# Fitting a helical minibinder to F-box only protein 8

How can a small protein cover a patch of greasy side chains while accommodating the charged and polar groups around it? That is the problem this site on F-box only protein 8, from Digenea, poses for a 65-residue minibinder. Every structure and outcome here reflects a computer model's view of the interface, with nothing measured in a laboratory.

Target sequence: MLRPQVLRGLVNLKDFRNYSLPNALRGLFTELPVQSSEPSASAFIHLLVGLFSERFTQCNPDLGITRDEIYLLCFSMIMLSVDLWSPSIKNKMSKREFIRNTRQVATTTSDEFLGNLYDNVYIVGHVVLIDCSGPPFRHSEVKAILVRNQPLSLPAF

Starting binder: MSRRRRRRIRRLREMPLGYYILYRLIEFFAEKFTEEQEEELYRIAKDGSPGALRKVLRIIEEILS

Structure prediction before any mutation:
């Protein structure tokens, strides 16, 4: 893994003005994908999304959305992409449910903003790219990495 | 299934609907937490008071630093 100070420098050089949140995040993971050999994929995702959230907020101050809320939205999109594109999940979260659940915690966001995030993830797919030295990961590999330290099965909704 | 895993499943069933995403965030990092840390995080999420997001993130940041 790149040293955290180098990673911070790389993220801080990015200009996210005029980028939608999901496309900006995808672009970043395309350049800095999670290494499949990484001993702690969750720690890397936490660090990268944290740095991204600070930088994205700086680039888009007019959104009025806090850094902590951008972090939560990034994580929500990552998880939503896994859930929506998983053939084994029967009761996928609807757009209305996503908006309702997310606004309870990210209170500065609008229904329109959140609906656009849901639509983007639904249409385009996964946000996280893993293994920068090979072809994009299959859905099963992305899911396995994102949940390998999460032994819980989620109940059907 | 371990006792700790069964407790997590119960928490998901009992969580307030509006805090599902906080529970998922805690679950994502759960293998990094001690049992005491995990209990504290779920307590904060279940309480749902203003600032719950910030409190959860501060604890996660401390653990992962």
């Amino acid at each position: 893994m790149l040293r955290p100070q180098v990673l911070r420098g790389l993220v801080n050089l990015k200009d996210f003005r005029n980028y939608s949140l999901p496309n900006a995040l995808r672009g970043l993971f395309t350049e800095l994908p999670v290494q499949s050999s990484e001993p702690s994929a969750s720690a890397f995702i936490h660090l990268l999304v944290g740095l991204f959230s600070e930088r994205f907020t700086q680039c888009n101050p007019d959104l009025g959305i806090t850094r902590d809320e951008i972090y939560l939205l990034c994580f929500s999109m990552i998880m939503l992409s896994v859930d929506l594109w998983s053939p084994s999940i029967k009761n996928k979260m609807s757009k209305r449910e996503f908006i309702r659940n997310t606004r309870q915690v990210a209170t500065t966001t609008s229904d329109e903003f959140l609906g656009n995030l849901y639509d983007n993830v639904y249409i385009v797919g996964h946000v996280v790219l893993i293994d920068c030295s090979g072809p994009p990961f299959r859905h099963s590999e992305v899911k396995a990495i994102l949940v390998r330290n999460q032994p819980l099965s989620l109940p059907a909704f | 299934m371990s006792r700790r895993r069964r407790r997590r499943i119960r928490r998901l069933r009992e969580m307030p609907l509006g805090y599902y995403i906080l529970y998922r965030l805690i679950e994502f990092f759960a293998e990094k937490f001690t049992e005491e840390q995990e209990e504290e995080l779920y307590r904060i999420a279940k309480d749902g008071s203003p600032g719950a997001l910030r409190k959860v993130l501060r604890i996660i940041e401390e653990i992962l630093s």

At the start, binder helix 2 lays I21, L25 and F28 across target Y71, L72 and F75, while helix 4 runs past target D68, R67 and H46. Each mutant is made from the best design so far, the incumbent, and compared with it.

## Helix 2 and the hydrophobic patch

Q: What do L17E, E27D and F29L do to the starting binder?

A: The mutant is far superior by the score and becomes the incumbent. L17 only grazes target R100, whereas E17 forms a salt bridge with it. L29 keeps the packing on target S42 and H46, and D27 stays marginal near target N149 and Q150. Binder I21 and R24 also gain contact with target F75. The new charge pair plausibly helps, though no mutation is tested alone.

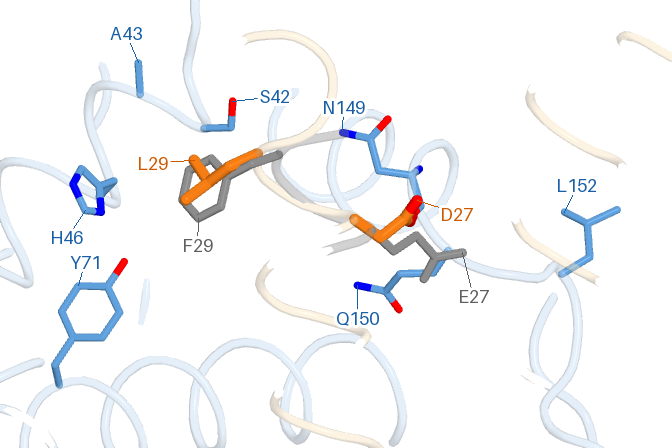
F29L and E27D near target S42, H46, N149 and Q150, with old side chains gray, new ones orange and target residues blue. Only one of the repeated predictions is pictured each time, with dashes for its possible hydrogen bonds; a bond that most other predictions lack is treated as absent in the text.

Q: How does the combination R24N, L29F and E61R fare?

A: It is far inferior by the score, and no reliable complex is predicted. In the incumbent, R24 lies on target F75 and M79 and pairs with target D83, while E61 pairs with target R67. Asparagine probably lacks the reach, and R61 would face a like charge, but their effects cannot be separated from that of L29F.

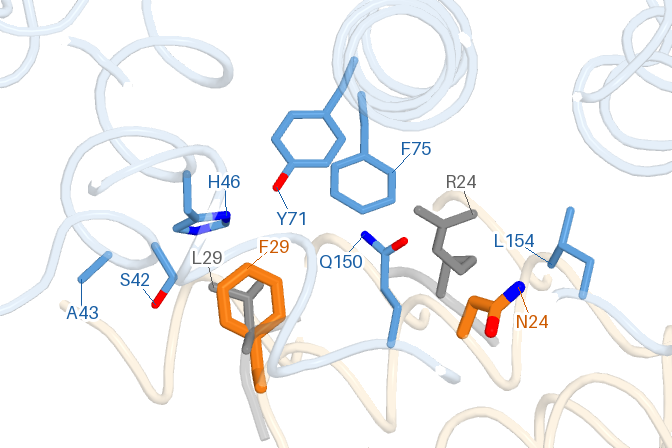
R24N and L29F laid onto the incumbent's pose, near target S42, H46, F75 and Q150.

Q: What follows from I9V, Y19F, R24M and D27A?

A: This mutant is far inferior and docks differently. M24 still meets target F75 and M79 but loses arginine's polar links to target D83 and Q150. Residue 19 leaves target V105, and V9 and A27 merely brush target Q104. Any of the four mutations could contribute to the move.

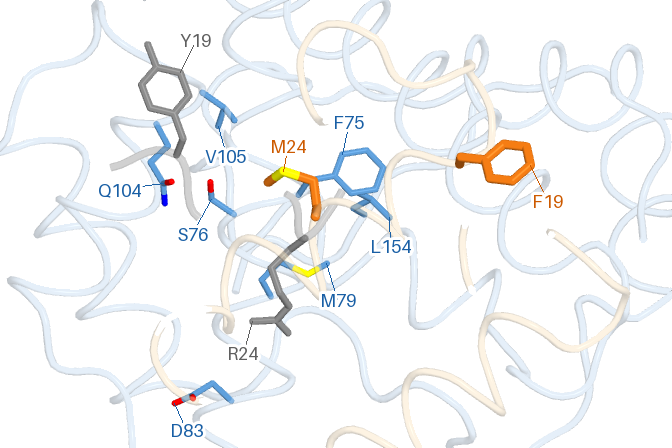
R24M and Y19F with target F75, M79, D83 and V105.

## Helix 4 and the flanks of helix 2

Q: What is the effect of L57Y alone?

A: By the score, the result is far inferior. Binder L57 sits against target D68 and Y71, and with tyrosine there the binder has no dependable placement. The likely reason is that a long, rigid ring does not fit the space that leucine occupies.

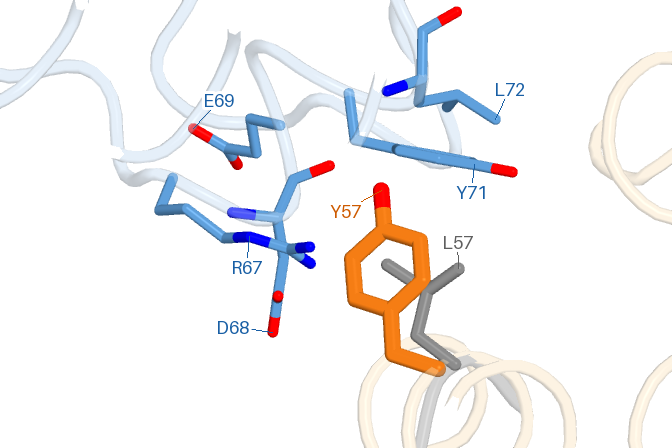
L57Y overlaid on the incumbent's pose, beside target D68, Y71 and L72.

Q: Where do Y20L, E31R and R58G leave the design?

A: They leave it far inferior, with its docking uncertain. Y20 had covered target M93, N101 and L154, E31 had hydrogen-bonded to target S40 and S42, and R58 had paired with target D68. Removing R58 might ease repulsion from target R67, but glycine also tends to destabilize a helix. The loss cannot be assigned to one position.

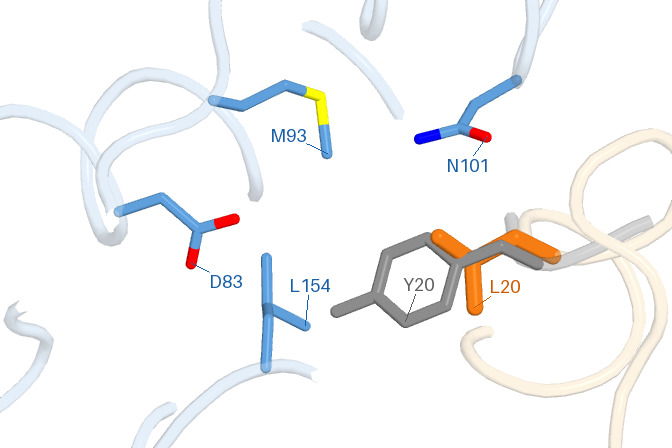
Y20L laid onto the incumbent's pose, near target M93, N101 and L154.

Q: How does K32R compare with the incumbent?

A: It is far inferior by the score, although the charge is unchanged. Binder K32 only skims target S40 and A43, yet the mutant yields no trustworthy complex. Arginine's broader tip may be awkward here, but such light contacts do not explain so large a drop.

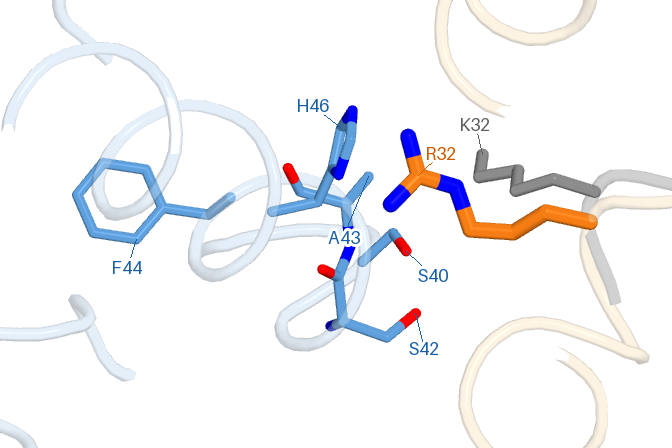
K32R placed on the incumbent's pose, beside target S40, S42 and A43.

Q: What happens with Y20M?

A: The mutant is inferior by the score. Of tyrosine's target partners, M93, N101 and L154, methionine keeps only N101. Its neighbors suffer too: binder Y19 loses target V105, and R24 loses target F75 and D83. The aromatic ring may help seat this whole stretch of helix.

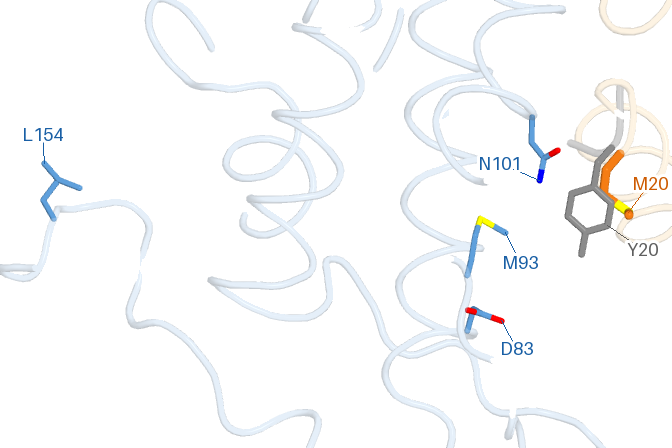
Y20M with target D83, M93, N101 and L154.

Q: What does L64N do near the end of helix 4?

A: It makes the design far inferior. L64 rests on target H46, and the asparagine mutant cannot be placed with confidence. A shorter, polar amide is presumably a poor substitute for leucine against the histidine ring.

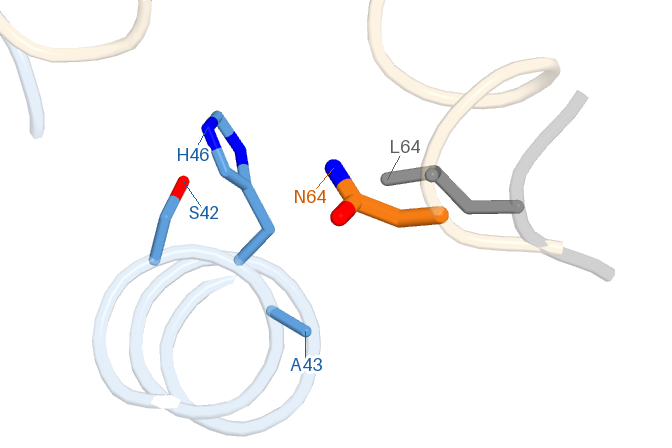
L64N near target S42, A43 and H46.

## The binder's loops and the face of helix 2

Q: How does the design respond to G18A, just before helix 2?

A: It becomes far inferior by the score. G18 lightly touches target R100, N101, Q104 and V105, whereas A18 has no stable partner. The binder shifts, pulling Y19 off target V105 and I21 off target L72 and F75. In this incumbent, the added methyl group may disturb the loop's approach.

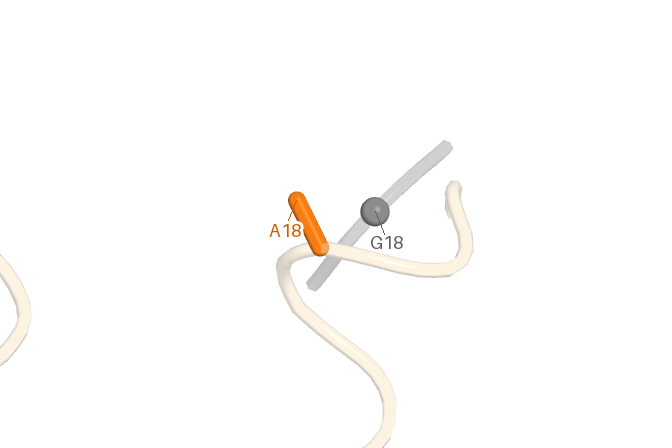
G18A, with the old binder laid onto the new pose and no target residue close enough to draw.

Q: What comes of Y19F, Y20H, R24F and L53S?

A: The mutant is far inferior and finds no convincing fit. The three helix 2 mutations alter side chains that meet target V105, N101 and F75, among others. L53 had spanned target D68, E69, L72 and V105, a surface serine is probably too small to cover. No single cause is isolated.

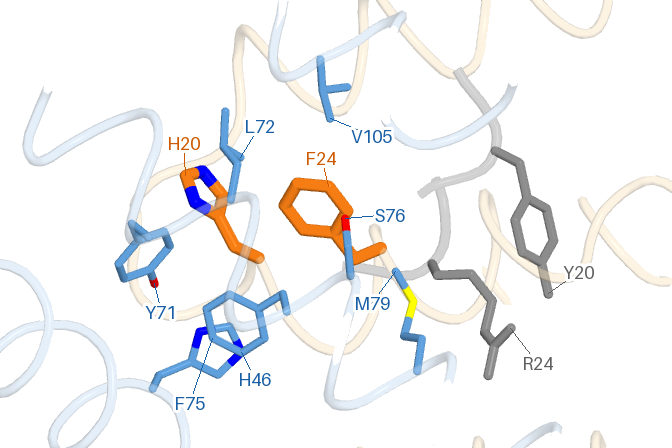
R24F and Y20H with target Y71, L72, F75 and M79.

Q: Where does the mutant with R24K, K32E, S49G and I59K stand?

A: It is superior by the score, and all four mutations are carried forward. K24 keeps target F75 and M79 without the salt bridge to target D83, so that bridge appears dispensable here. Where K32 hardly made contact, E32 hydrogen-bonds to target S40 and lies against target A43, although binder E31 gives up its hydrogen bonds. Positions 49 and 59 have no lasting target contact before or after. K32E is a plausible contributor, but the credit belongs to the set.

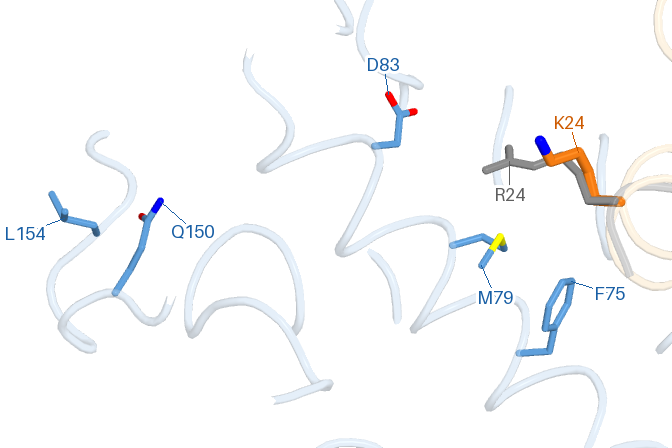
R24K with target F75, M79, D83 and Q150.

Q: What does G18A do in this new incumbent?

A: It is about level by the score and is not kept. A18 still grazes target Q104 and V105, losing only glycine's faint contact with target N101. The same mutation was very costly earlier, so tolerance of alanine seems to depend on the rest of the binder.

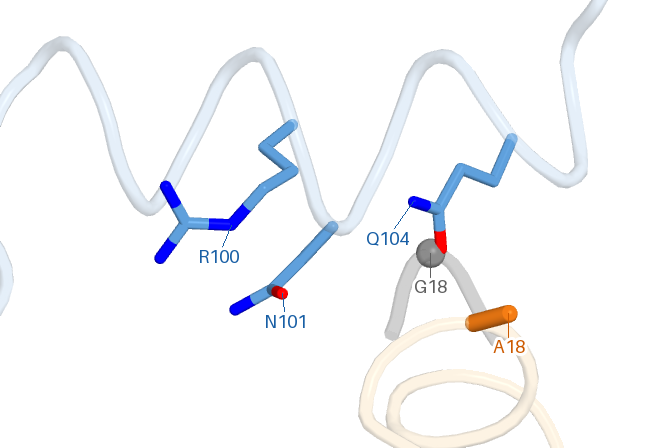
G18A near target R100, N101 and Q104.

Q: How do I21S, L22W, L53N and R54Y perform together?

A: They give a far inferior design with no reliable docking. I21 and L53 both cover target L72 and V105, so making them polar probably weakens the hydrophobic center. Bulky rings replacing L22, on target V105, and R54, near target D68, may add crowding.

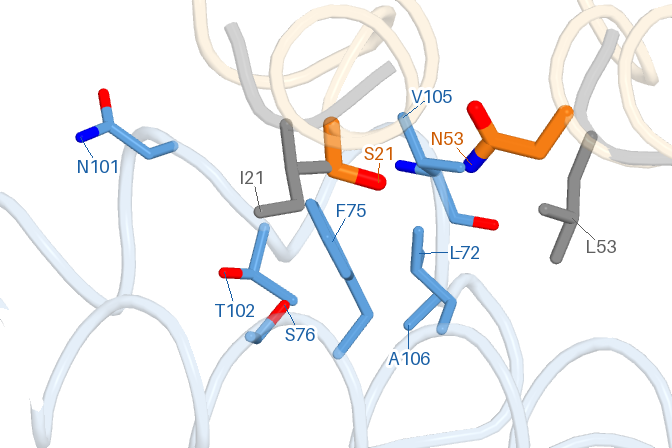
I21S and L53N overlaid on the incumbent's pose, near target L72, F75, S76 and V105.

Q: What is the result of E17L, G18D, I21R and I60Y?

A: By the score it is far inferior, and its placement is unresolved. E17L removes the charge that pairs with target R100, while I21R puts a charge where isoleucine meets target L72 and F75. G18D and I60Y add bulk near target Q104 and H46, respectively. Each could do harm.

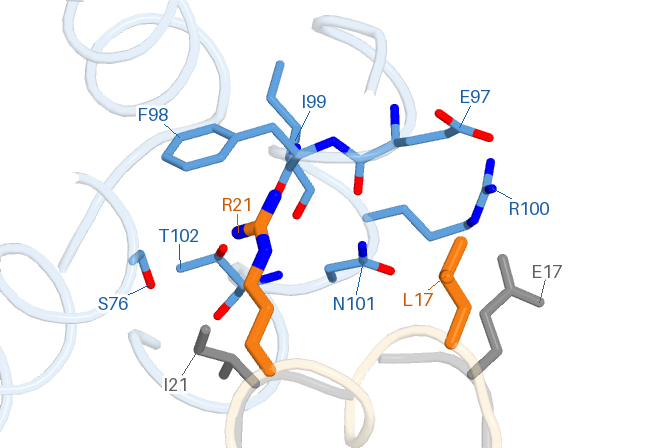
I21R and E17L laid onto the incumbent's pose, near target S76, R100, N101 and T102.

Q: What does D47N, in helix 3, do?

A: The mutant is roughly tied with the incumbent, which stays. Neither aspartate nor asparagine makes a steady target contact here, which fits the lack of effect from removing this charge.

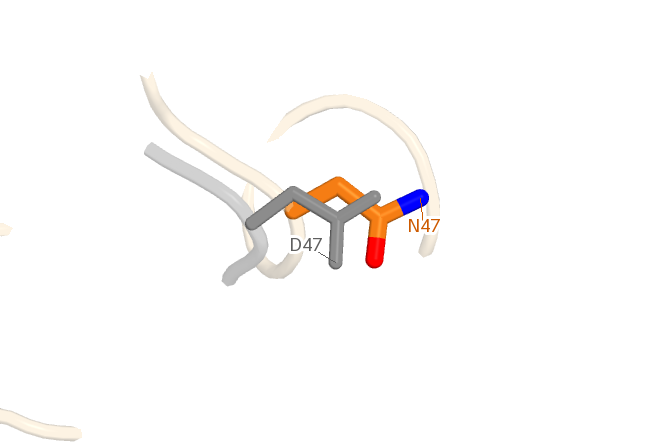
D47N, with no target residue near enough to be shown.

Q: How does the design fare with E17H, I21R and E32L?

A: It is far inferior by the score, with no credible complex. The mutations remove the glutamates that engage target R100 and S40, and again bring arginine to the hydrophobic patch. Burying that charge is probably costly, but I21R is never tested alone.

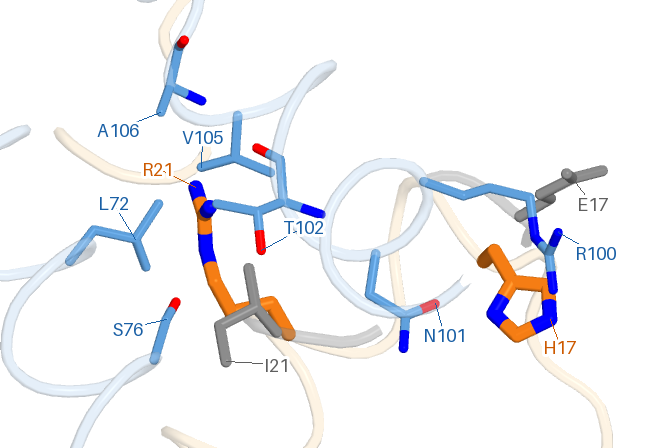
I21R and E17H placed on the incumbent's pose, near target L72, S76, R100 and V105.

Q: What is the effect of M15A, in the loop before helix 2?

A: The mutant is superior by the score and takes over as incumbent. Neither side chain holds a contact with the target, but new backbone hydrogen bonds link binder G18 to target R100 and Q104, and binder I21 to target N101. I21 also loses its packing on target V105. The effect seems indirect: a smaller residue may let the loop settle against the target's backbone.

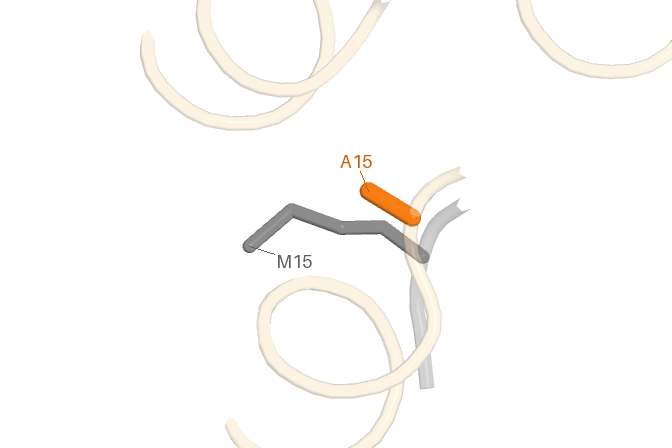
M15A, with no target residue within drawing distance.

## The surface around target F75 and H46

Q: What happens with I21T, I60T and L64H?

A: This mutant is far inferior and has no well-defined docking. I21 nestles among target L72, F75, S76, N101 and T102, while I60 and L64 share target H46. All three become more polar, which may weaken both patches at once.

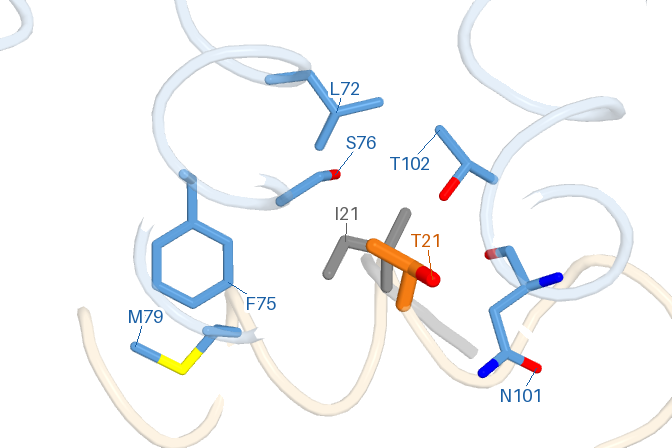
I21T overlaid on the incumbent's pose, among target L72, F75, S76 and T102.

Q: How do I21A, L25R and L29F compare with the incumbent?

A: The combination is far inferior by the score, and its fit cannot be predicted reliably. Alanine would leave much of I21's space empty, R25 brings charge to target Y71 and F75, and F29 adds bulk at target S42 and H46. The starting binder docks with F29, so the other two mutations are likelier causes, though neither is isolated.

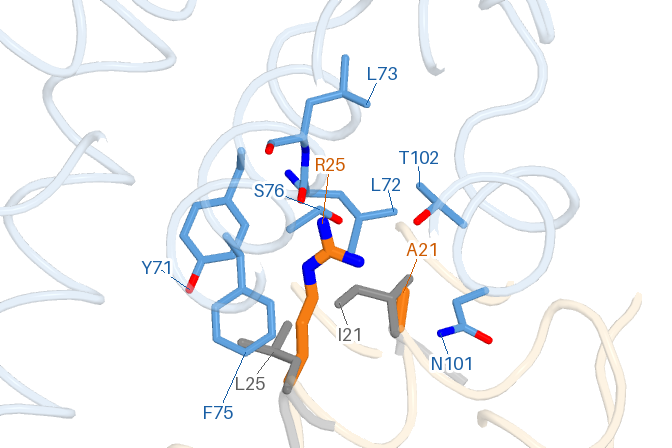
I21A and L25R laid onto the incumbent's pose, near target Y71, L72, F75 and S76.

## The whole interface

The best design is the incumbent established by M15A. It also carries L17E, R24K, E27D, F29L, K32E, S49G and I59K, is far superior to the start by the score, and has a confidently predicted interface.

Final binder: MSRRRRRRIRRLREAPEGYYILYKLIDFLAEEFTEEQEEELYRIAKDGGPGALRKVLRKIEEILS

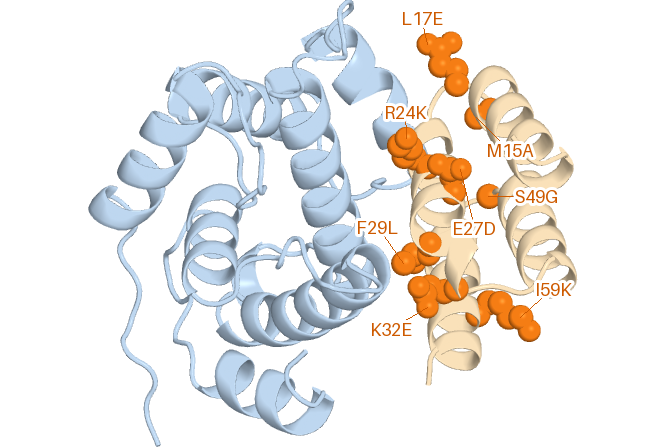
The final complex, with the target pale blue, the binder pale orange and side chains that differ from the start as orange spheres.

The predictions favor a hydrophobic center, with binder I21, L25 and F28 covering target Y71, L72, F75 and M79, and binder Y19 and L22 resting on target V105. From helix 4, L53 and L57 extend that cover, while binder L29, I60 and L64 gather around target H46. Single mutations support leucine at 57 and 64 and tyrosine at 20. The case for the other positions rests on contacts and combined mutations.

Around this center, the favored designs have a long, positive side chain at binder position 24 and glutamates at 17, 32 and 61, facing target R100, S40 and R67, respectively. Alanine at 15 is preferred to methionine, and with it G18 forms backbone hydrogen bonds to the target.

The predictions argue against small, polar or charged replacements in the hydrophobic center, and against tyrosine at 57, asparagine at 64 and arginine at 32. Glycine is the safer choice at 18, where the cost of alanine depends on the surrounding design.